# Antibody variants against a gammaproteobacterial ankyrin repeat protein

The target was an ankyrin repeat domain-containing protein from Gammaproteobacteria: MIGHKWKEYGFDRLFDAVLFSPELVPTMIKDEPELLKCENYAGETVLQFFSLEGKLDIVDLLLQCGAVADEWSIYFASEMGHLDVILMLFESGGVPNVRACKNAFMRSNPKKFKAKQMRKLFNSYGYEWRPKSLHEL

The starting antibody Fv, numbered sequentially along its heavy (H:) and light (L:) chains, was: VH: EVQLVQSGAEVKKPGSSVKVSCKASGGTFISYLYSWVRQAPGQGLEWMGVINPLKDNTNYAQKFQGRVTITADESTSTAYMELSSLRSEDTAVYYCARESKGIDSGFSWGQGTLVTVSS VL: NFMLTQPHSVSESPGKTVTISCTRSSGNFGFYYAQWYQQRPGSAPTTVIYENNKRPSGVPDRFSGSIDSSSNSASLTISGLKTEDEADYYCQSVDFDEKVVVFGGGTKLTVL

In silico complex, binder last:
């Protein structure tokens, strides 16, 4: 390993902070913006991890501190059906891979009501999610 | 219900390679992480590496870096571990183990694959 | 990297309680998950504790896990010991920044 190992060790510090010392997070990220890009052993950033977990307050905090609402974050929130997190990611300017999000969500065989909510959410932001596209494949 | 079914036992000569497969059923293949863990006779568990098939992301224990390759094939729901330049100390049972990316129930383990390296 | 240190062996009588320790050499155990695995001779490991103190479905409630931040250790406690509990037990944790998984050396539990 060459050089800057200290910067590579940022996932744990940000992860701990958002859980136990959230008031410190804005200063931490201001001082070290690269913390937002640090990944765990699964290749996930802190934003992506908590988008999967559906932790709306943590996602909000990270976005307010400059985290980018990336495709992976939207994918993980979509896979788990976290409508509130998806909404927040879209409001922050996030652009989904719609087919990937739909496929991930539908693999869980969600109830029709939940699938309708997801479709309406995506459509309301101009992202095309058709009610019969599953059948055509 | 999760099941991880591994390929059968192998006998290899020093200097050769082995590729062990781990076919997963239950759940969506790409939604999980797949680790490989080995256990030499009479010894403890030794983690070798992990793949996140969704992101095609791998991480290897430093001891195995350069000799191990972990891959995944979504179309067959199968993870693979290939270990090259085999030595007698690589004789072990090789396990695949599955875990969730978020909250989970720890590892779900395959049945193990005995790899014997002898001259 | 860090190490997880376990006693090599422990023994206790049927019906009694045993505790197996797992000490983490660096990093605060309280911020990371500890997992515990049981391995009977000739078998693959099975999970008995995940996320420090949670039991998978089918694991009896006499298996419990805990974290002690002051000693930076995890513990597996088995009460009401039965002869079928005789096995090797491994603790496991992660280092997200180094991107590795670490197992303890294992503890052989003998039920006399």
């Amino acid at each position: 390993m060459i050089g800057h190992k200290w910067k590579e060790y940022g996932f744990d510090r940000l992860f701990d902070a958002v859980l136990f010392s959230p008031e410190l997070v804005p200063t931490m990220i201001k001082d070290e913006p690269e913390l937002l890009k640090c990944e765990n052993y699964a290749g996930e950033t802190v934003l992506q991890f908590f988008s999967l977990e559906g932790k709306l307050d943590i996602v909000d905090l990270l976005l307010q501190c400059g985290a980018v609402a990336d495709e992976w974050s939207i994918y993980f929130a979509s896979e788990m059906g976290h409508l509130d997190v998806i909404l927040m990611l879209f409001e922050s300017g996030g652009v989904p891979n719609v087919r990937a999000c739909k496929n991930a969500f539908m693999r869980s065989n969600p109830k029709k009501f939940k699938a309708k909510q997801m479709r309406k959410l995506f459509n309301s932001y101009g992202y095309e999610w058709r009610p019969k596209s599953l059948h055509e494949l | 219900e999760v099941q991880l079914v591994q390929s059968g036992a192998e006998v290899k000569k020093p200097g050769s390679s082995v590729k062990v497969s781990c076919k997963a059923s239950g759940g969506t293949f790409i939604s999980y992480l797949y680790s490989w863990v080995r256990q030499a006779p009479g010894q403890g568990l030794e983690w070798m590496g992990v793949i996140n098939p969704l992101k095609d992301n791998t991480n290897y224990a430093q001891k195995f870096q350069g000799r191990v390759t972990i891959t995944a094939d979504e179309s067959t729901s199968t993870a693979y571990m290939e270990l090259s330049s085999l030595r007698s100390e690589d004789t072990a049972v090789y396990y695949c183990a599955r875990e969730s990316k978020g909250i989970d129930s720890g590892f779900s383990w395959g049945q193990g694959t005995l790899v014997t390296v002898s001259s | 990297n860090f190490m997880l240190t376990q006693p090599h062996s422990v023994s206790e009588s049927p019906g009694k309680t045993v505790t197996i320790s797992c000490t983490r050499s660096s990093g605060n155990f309280g911020f990371y998950y500890a997992q515990w695995y049981q391995q009977r001779p000739g078998s693959a490991p099975t999970t008995v504790i995940y996320e420090n103190n949670k039991r998978p479905s089918g694991v009896p409630d006499r298996f419990s896990g805990s974290i002690d931040s002051s000693s930076n250790s995890a513990s597996l406690t088995i009460s009401g010991l039965k002869t079928e509990d005789e096995a090797d037990y491994y603790c496991q944790s992660v280092d997200f920044d180094e991107k590795v998984v670490v197992f303890g050396g294992g503890t052989k539990l003998t039920v006399l």

Nothing was measured at the bench, so every structure and every effect on binding described here is a computed prediction.

## CDR-L3 and the target's loops

The first mutant carried L:D97Y and scored below the starting design. In CDR-L3, the aspartate had rested against target Y9 and D12 and hydrogen bonded to the backbone of G10, F11 and D12 (residues without a prefix are the target's). The tyrosine mutant could not be placed reliably. A carboxylate is well suited to a row of backbone amides, and that fit probably outweighed the repulsion from nearby D12. The starting design remained the template, the best design so far and the basis for the next mutant.

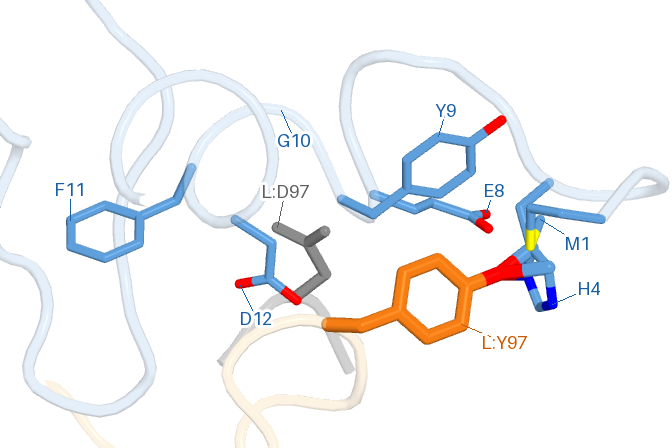
L:D97Y near target Y9, G10, F11 and D12, with the old side chain in gray, the new one in orange and target residues in blue. Throughout, dashed lines are the polar contacts of just the one model drawn; the text counts only contacts that most of the models share.

L:K99D, further along the same loop, gave a large predicted loss. The lysine had lain against target N40 and Y41, whereas the mutant's position was uncertain. Aspartate lacks lysine's long aliphatic stem and adds negative charge near an already acidic surface, and either could have been responsible.

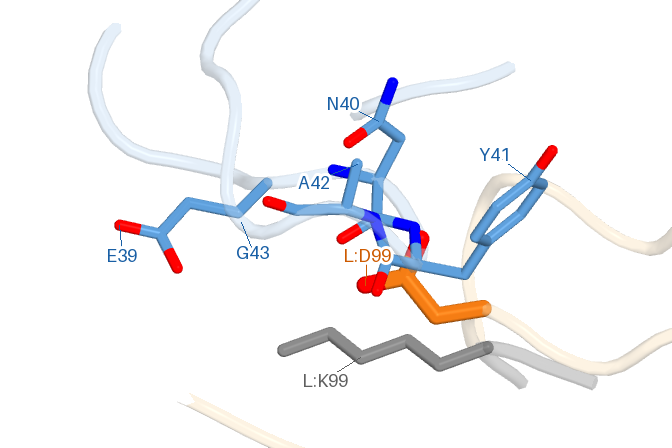
L:K99D laid onto the template's pose, beside target E39, N40 and Y41.

## The heavy-chain loops and CDR-L1

With H:L54M, H:N59F and H:K101R together, the modelled interface deteriorated sharply. In CDR-H2, H:L54 had nestled against the target's helical aromatics W72, Y75 and F76, and H:N59 had hydrogen bonded to the backbone of Y41. H:K101, in CDR-H3, had only grazed E44, L52 and F76. No dependable pose emerged for the mutant. A phenylalanine side chain cannot make the asparagine's hydrogen bond, which made H:N59F a suspect, but the three changes could not be separated.

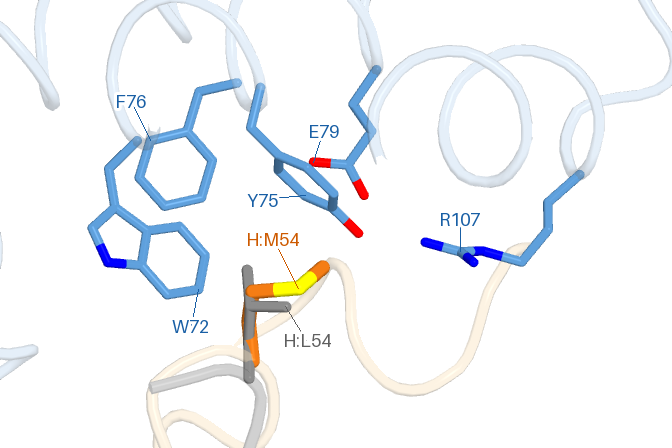
H:L54M beside target W72, Y75 and F76.

The CDR-H1 change H:S31N scored below the template. The serine had made a hydrogen bond to target E79, and the prediction for asparagine was too uncertain to show what replaced it. Asparagine can also donate hydrogen bonds, so the site may have depended on the short reach and geometry of the hydroxyl.

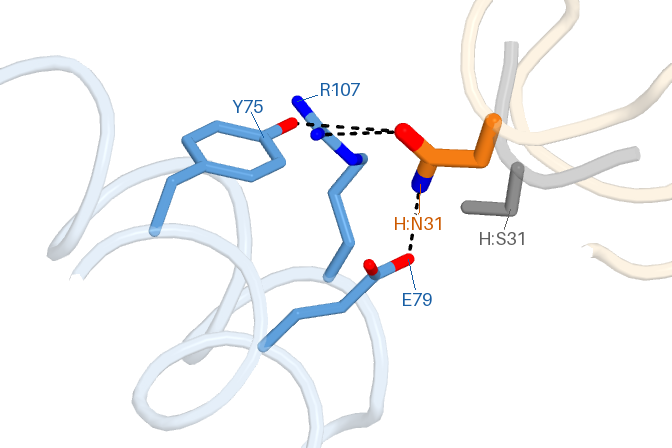
H:S31N with target Y75, E79 and R107.

Combining H:K101R, H:I103Y and L:G30R improved the modelled interface. Where the lysine had merely brushed the surface, H:R101 lay against E44 and F76 and formed salt bridges with E44 and E79. H:Y103 kept the isoleucine's packing and backbone hydrogen bond with E53, and extended its ring to F15 and F49. In CDR-L1, where the glycine had made no lasting contact, L:R30 paired with D16 and leaned on F20. Elsewhere, H:I30 came against R107, and L:F96 lost its contact with D12.

The chemistry suited a surface that mixes carboxylates with aromatic rings, since arginine can engage both, although no single change could take the credit. H:K101R had now appeared in both a loss and a gain, a reminder of how little a combination says about one member. All three changes were carried into the new template.

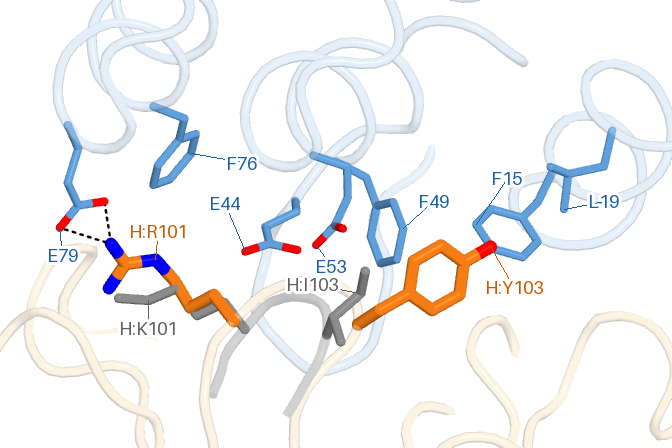
H:I103Y and H:K101R among target F15, E44, F49, E53, F76 and E79.

## Around target F15 and Y41

A mutant with L:D95G, L:F96L and L:E98D, all in CDR-L3, scored far below this template. L:D95 had sat close to the like charge of D12, L:F96 had fitted against F11, F15, N40 and Y41, and L:E98 had only skimmed Y9. The mutant had no well-defined position on the target. Any relief from removing the negative charge was presumably outweighed, perhaps by loss of the aromatic ring or by a loop made more flexible by glycine.

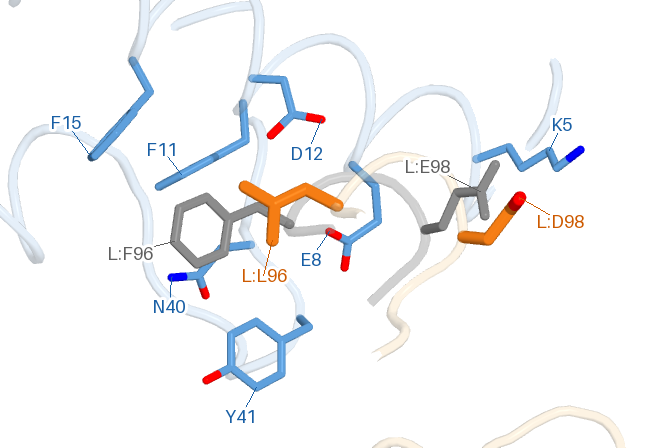
L:F96L and L:E98D near target E8, F11, F15, N40 and Y41.

H:Y103V on its own brought a predicted loss. The tyrosine had touched F15, F49 and E53, with a backbone hydrogen bond to E53, but valine held no consistent contact with the target. L:D97 gained a backbone hydrogen bond to D12, which did not make up the difference. The short, branched side chain probably could not reach the phenylalanines, suggesting that the tyrosine ring was doing useful work.

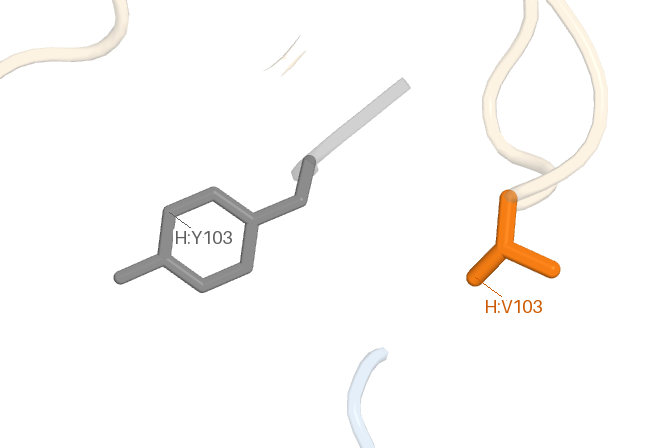
H:Y103V, with the template binder laid onto the mutant's pose.

The modelled interface deteriorated badly with H:L33D, L:F31W and L:K99V. H:L33 had covered Y41 and A42, L:K99 had lain along N40 and Y41, and L:F31 had rested on the helix bearing D12, F15 and D16. The new contacts could not be read with confidence. Two changes altered the surroundings of Y41, one by putting a charge in place of a hydrophobic contact, while the third added bulk against the helix. Any of them might have contributed.

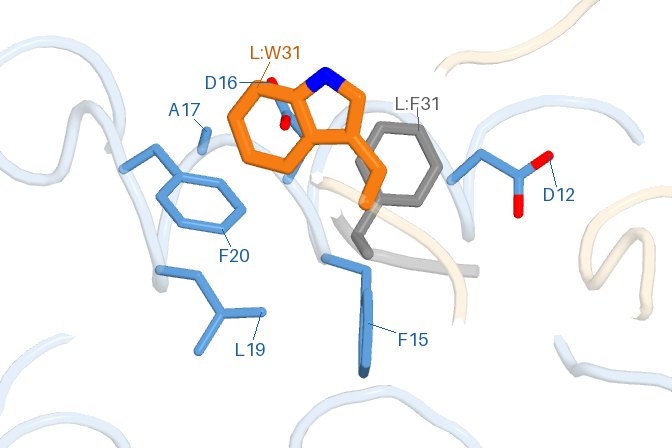
L:F31W laid onto the template's pose, next to target D12, F15, D16 and F20.

L:F96Y produced a predicted gain. The tyrosine met the same residues as the phenylalanine, namely F11, F15, N40 and Y41, and nearby L:E98 acquired a hydrogen bond to Y9. No hydrogen bond to the target appeared for the new hydroxyl itself, so the contacts did not fully explain the result, though a small adjustment of CDR-L3 was plausible. L:Y96 joined the template.

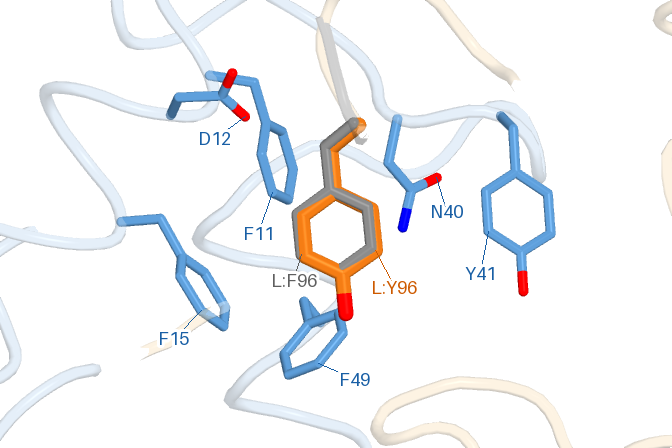
L:F96Y among target F11, F15, N40, Y41 and F49.

With H:Y103N, the design scored far below the updated template. The tyrosine had been packed against F15, F49, F50 and E53. Asparagine kept the packing and backbone hydrogen bond at E53 and even added a side-chain hydrogen bond there, but it gave up the phenylalanines, and the bond from L:E98 to Y9 also disappeared. Together with the valine mutant, this suggested that the position needed to cover the aromatic patch, and that an extra polar contact was a poor substitute.

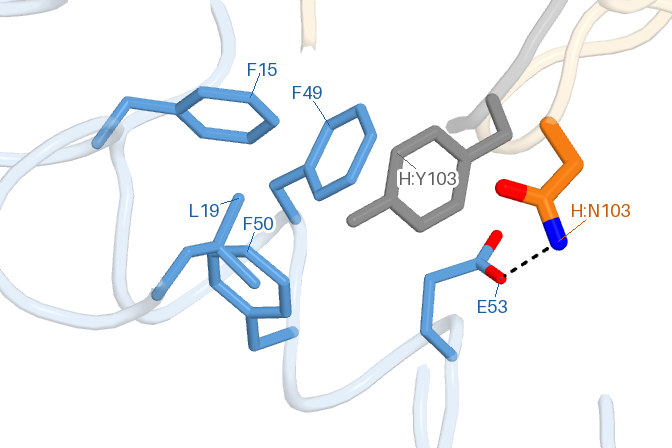
H:Y103N facing target F15, F49, F50 and E53.

## The target's N-terminal region and R107

Back in CDR-L3, L:D97W led to a large predicted loss. The aspartate had still been packed on Y9 and D12 and bonded to the backbone from G10 to D12, with its own backbone also bonded to D12. The tryptophan mutant gave no trustworthy pose. Like tyrosine, tryptophan probably could not reproduce the carboxylate's hold on that stretch of main chain.

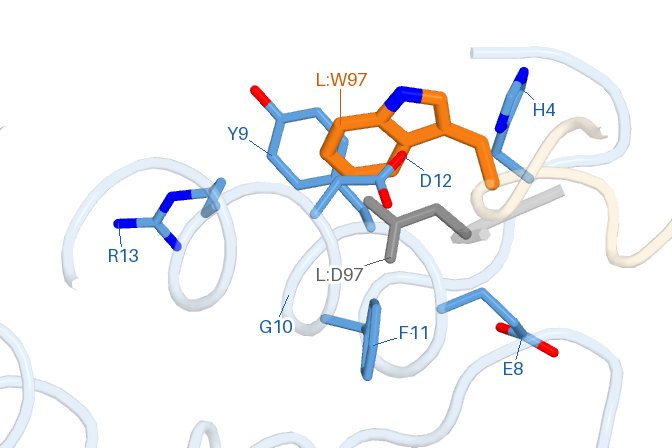
L:D97W beside the target segment from E8 to R13.

H:I30K, in CDR-H1, scored far below the template. The isoleucine had made only glancing contact with Y75 and R107, and the mutant's placement was unresolved. Such light contacts did not account for so large an effect, although repulsion between the lysine and target R107 was one possibility.

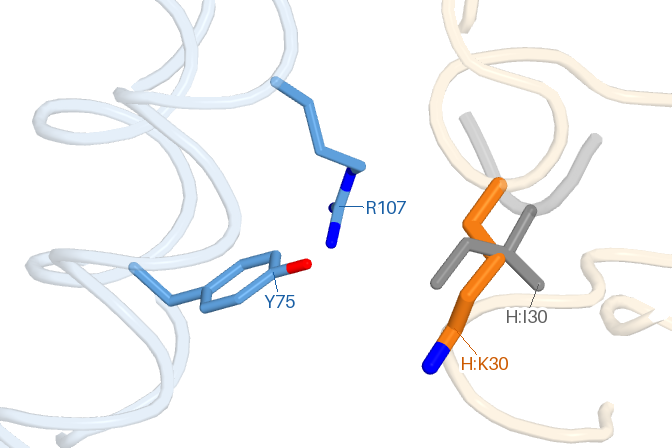
H:I30K near target Y75 and R107.

Under L:D97V, the modelled interface deteriorated steeply. Valine has no side-chain acceptor to replace the aspartate's hydrogen bonds to the backbone of G10, F11 and D12, and again the binder could not be positioned reliably. Since a small residue had now fared poorly here alongside two large ones, the missing carboxylate was a likelier common cause than crowding.

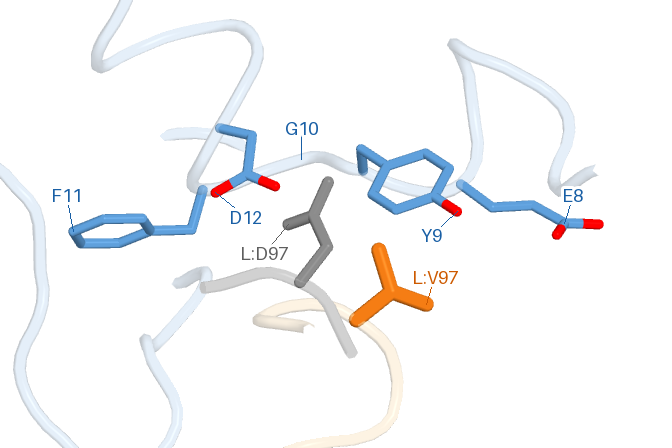
L:D97V against target Y9, G10, F11 and D12.

The CDR-L1 mutant L:F31I scored above the template. Isoleucine lay against F15, D16 and F20, just as phenylalanine had, so the contacts offered no clear reason. A more compact hydrophobic side chain may simply have sat more comfortably against the helix. The change was kept.

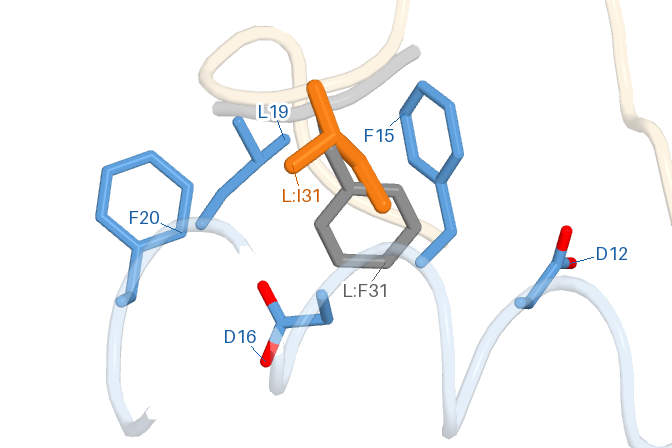
L:F31I alongside target F15, D16 and F20.

## The interface as a whole

The best design carried H:K101R, H:I103Y, L:G30R, L:F31I and L:F96Y. It scored far above the start, and its interface was predicted with confidence.

Its sequence was: VH: EVQLVQSGAEVKKPGSSVKVSCKASGGTFISYLYSWVRQAPGQGLEWMGVINPLKDNTNYAQKFQGRVTITADESTSTAYMELSSLRSEDTAVYYCARESRGYDSGFSWGQGTLVTVSS VL: NFMLTQPHSVSESPGKTVTISCTRSSGNFRIYYAQWYQQRPGSAPTTVIYENNKRPSGVPDRFSGSIDSSSNSASLTISGLKTEDEADYYCQSVDYDEKVVVFGGGTKLTVL

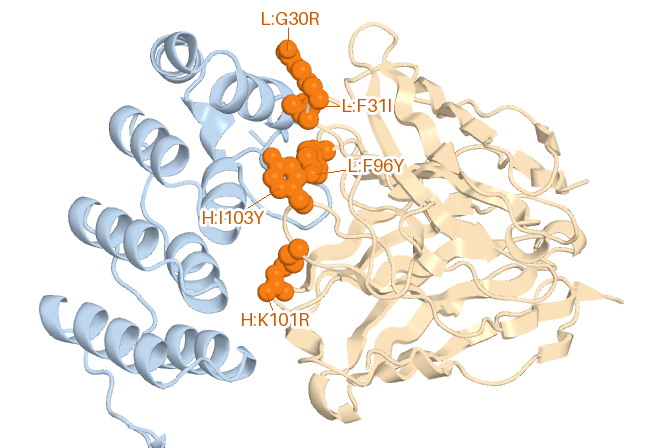
The whole final complex, with the target in pale blue, the binder in pale orange and the side chains that differ from the start as orange spheres.

The predictions favored a binder that surrounded target Y41 and hydrogen bonded to the backbone of the target's loops. H:L33, H:V50, L:V94, L:Y96, L:K99 and L:V101 packed around Y41, and H:E99 hydrogen bonded to it, while H:N52, H:K55 and H:N59 engaged the main chain from Y41 to G43. At the stretch from G10 to D12, the aspartate L:D97 was preferred to every replacement tried, despite the neighboring negative charge.

On the helices, they favored tyrosines at H:103 and L:96 against the patch around F15 and F49, a compact hydrophobic residue at L:31, and a small hydrogen bond donor at H:31 facing E79. Leucine at H:54 lay against W72, Y75 and F76, and arginines at H:101 and L:30 each paired with an acid while resting on a phenylalanine, though these three positions were tested only in combinations.

The predictions argued against removing the carboxylate at L:97, trading the ring at H:103 for a short or polar side chain, putting an acid at L:99 beside the Y41 loop, and placing lysine at H:30 near target R107.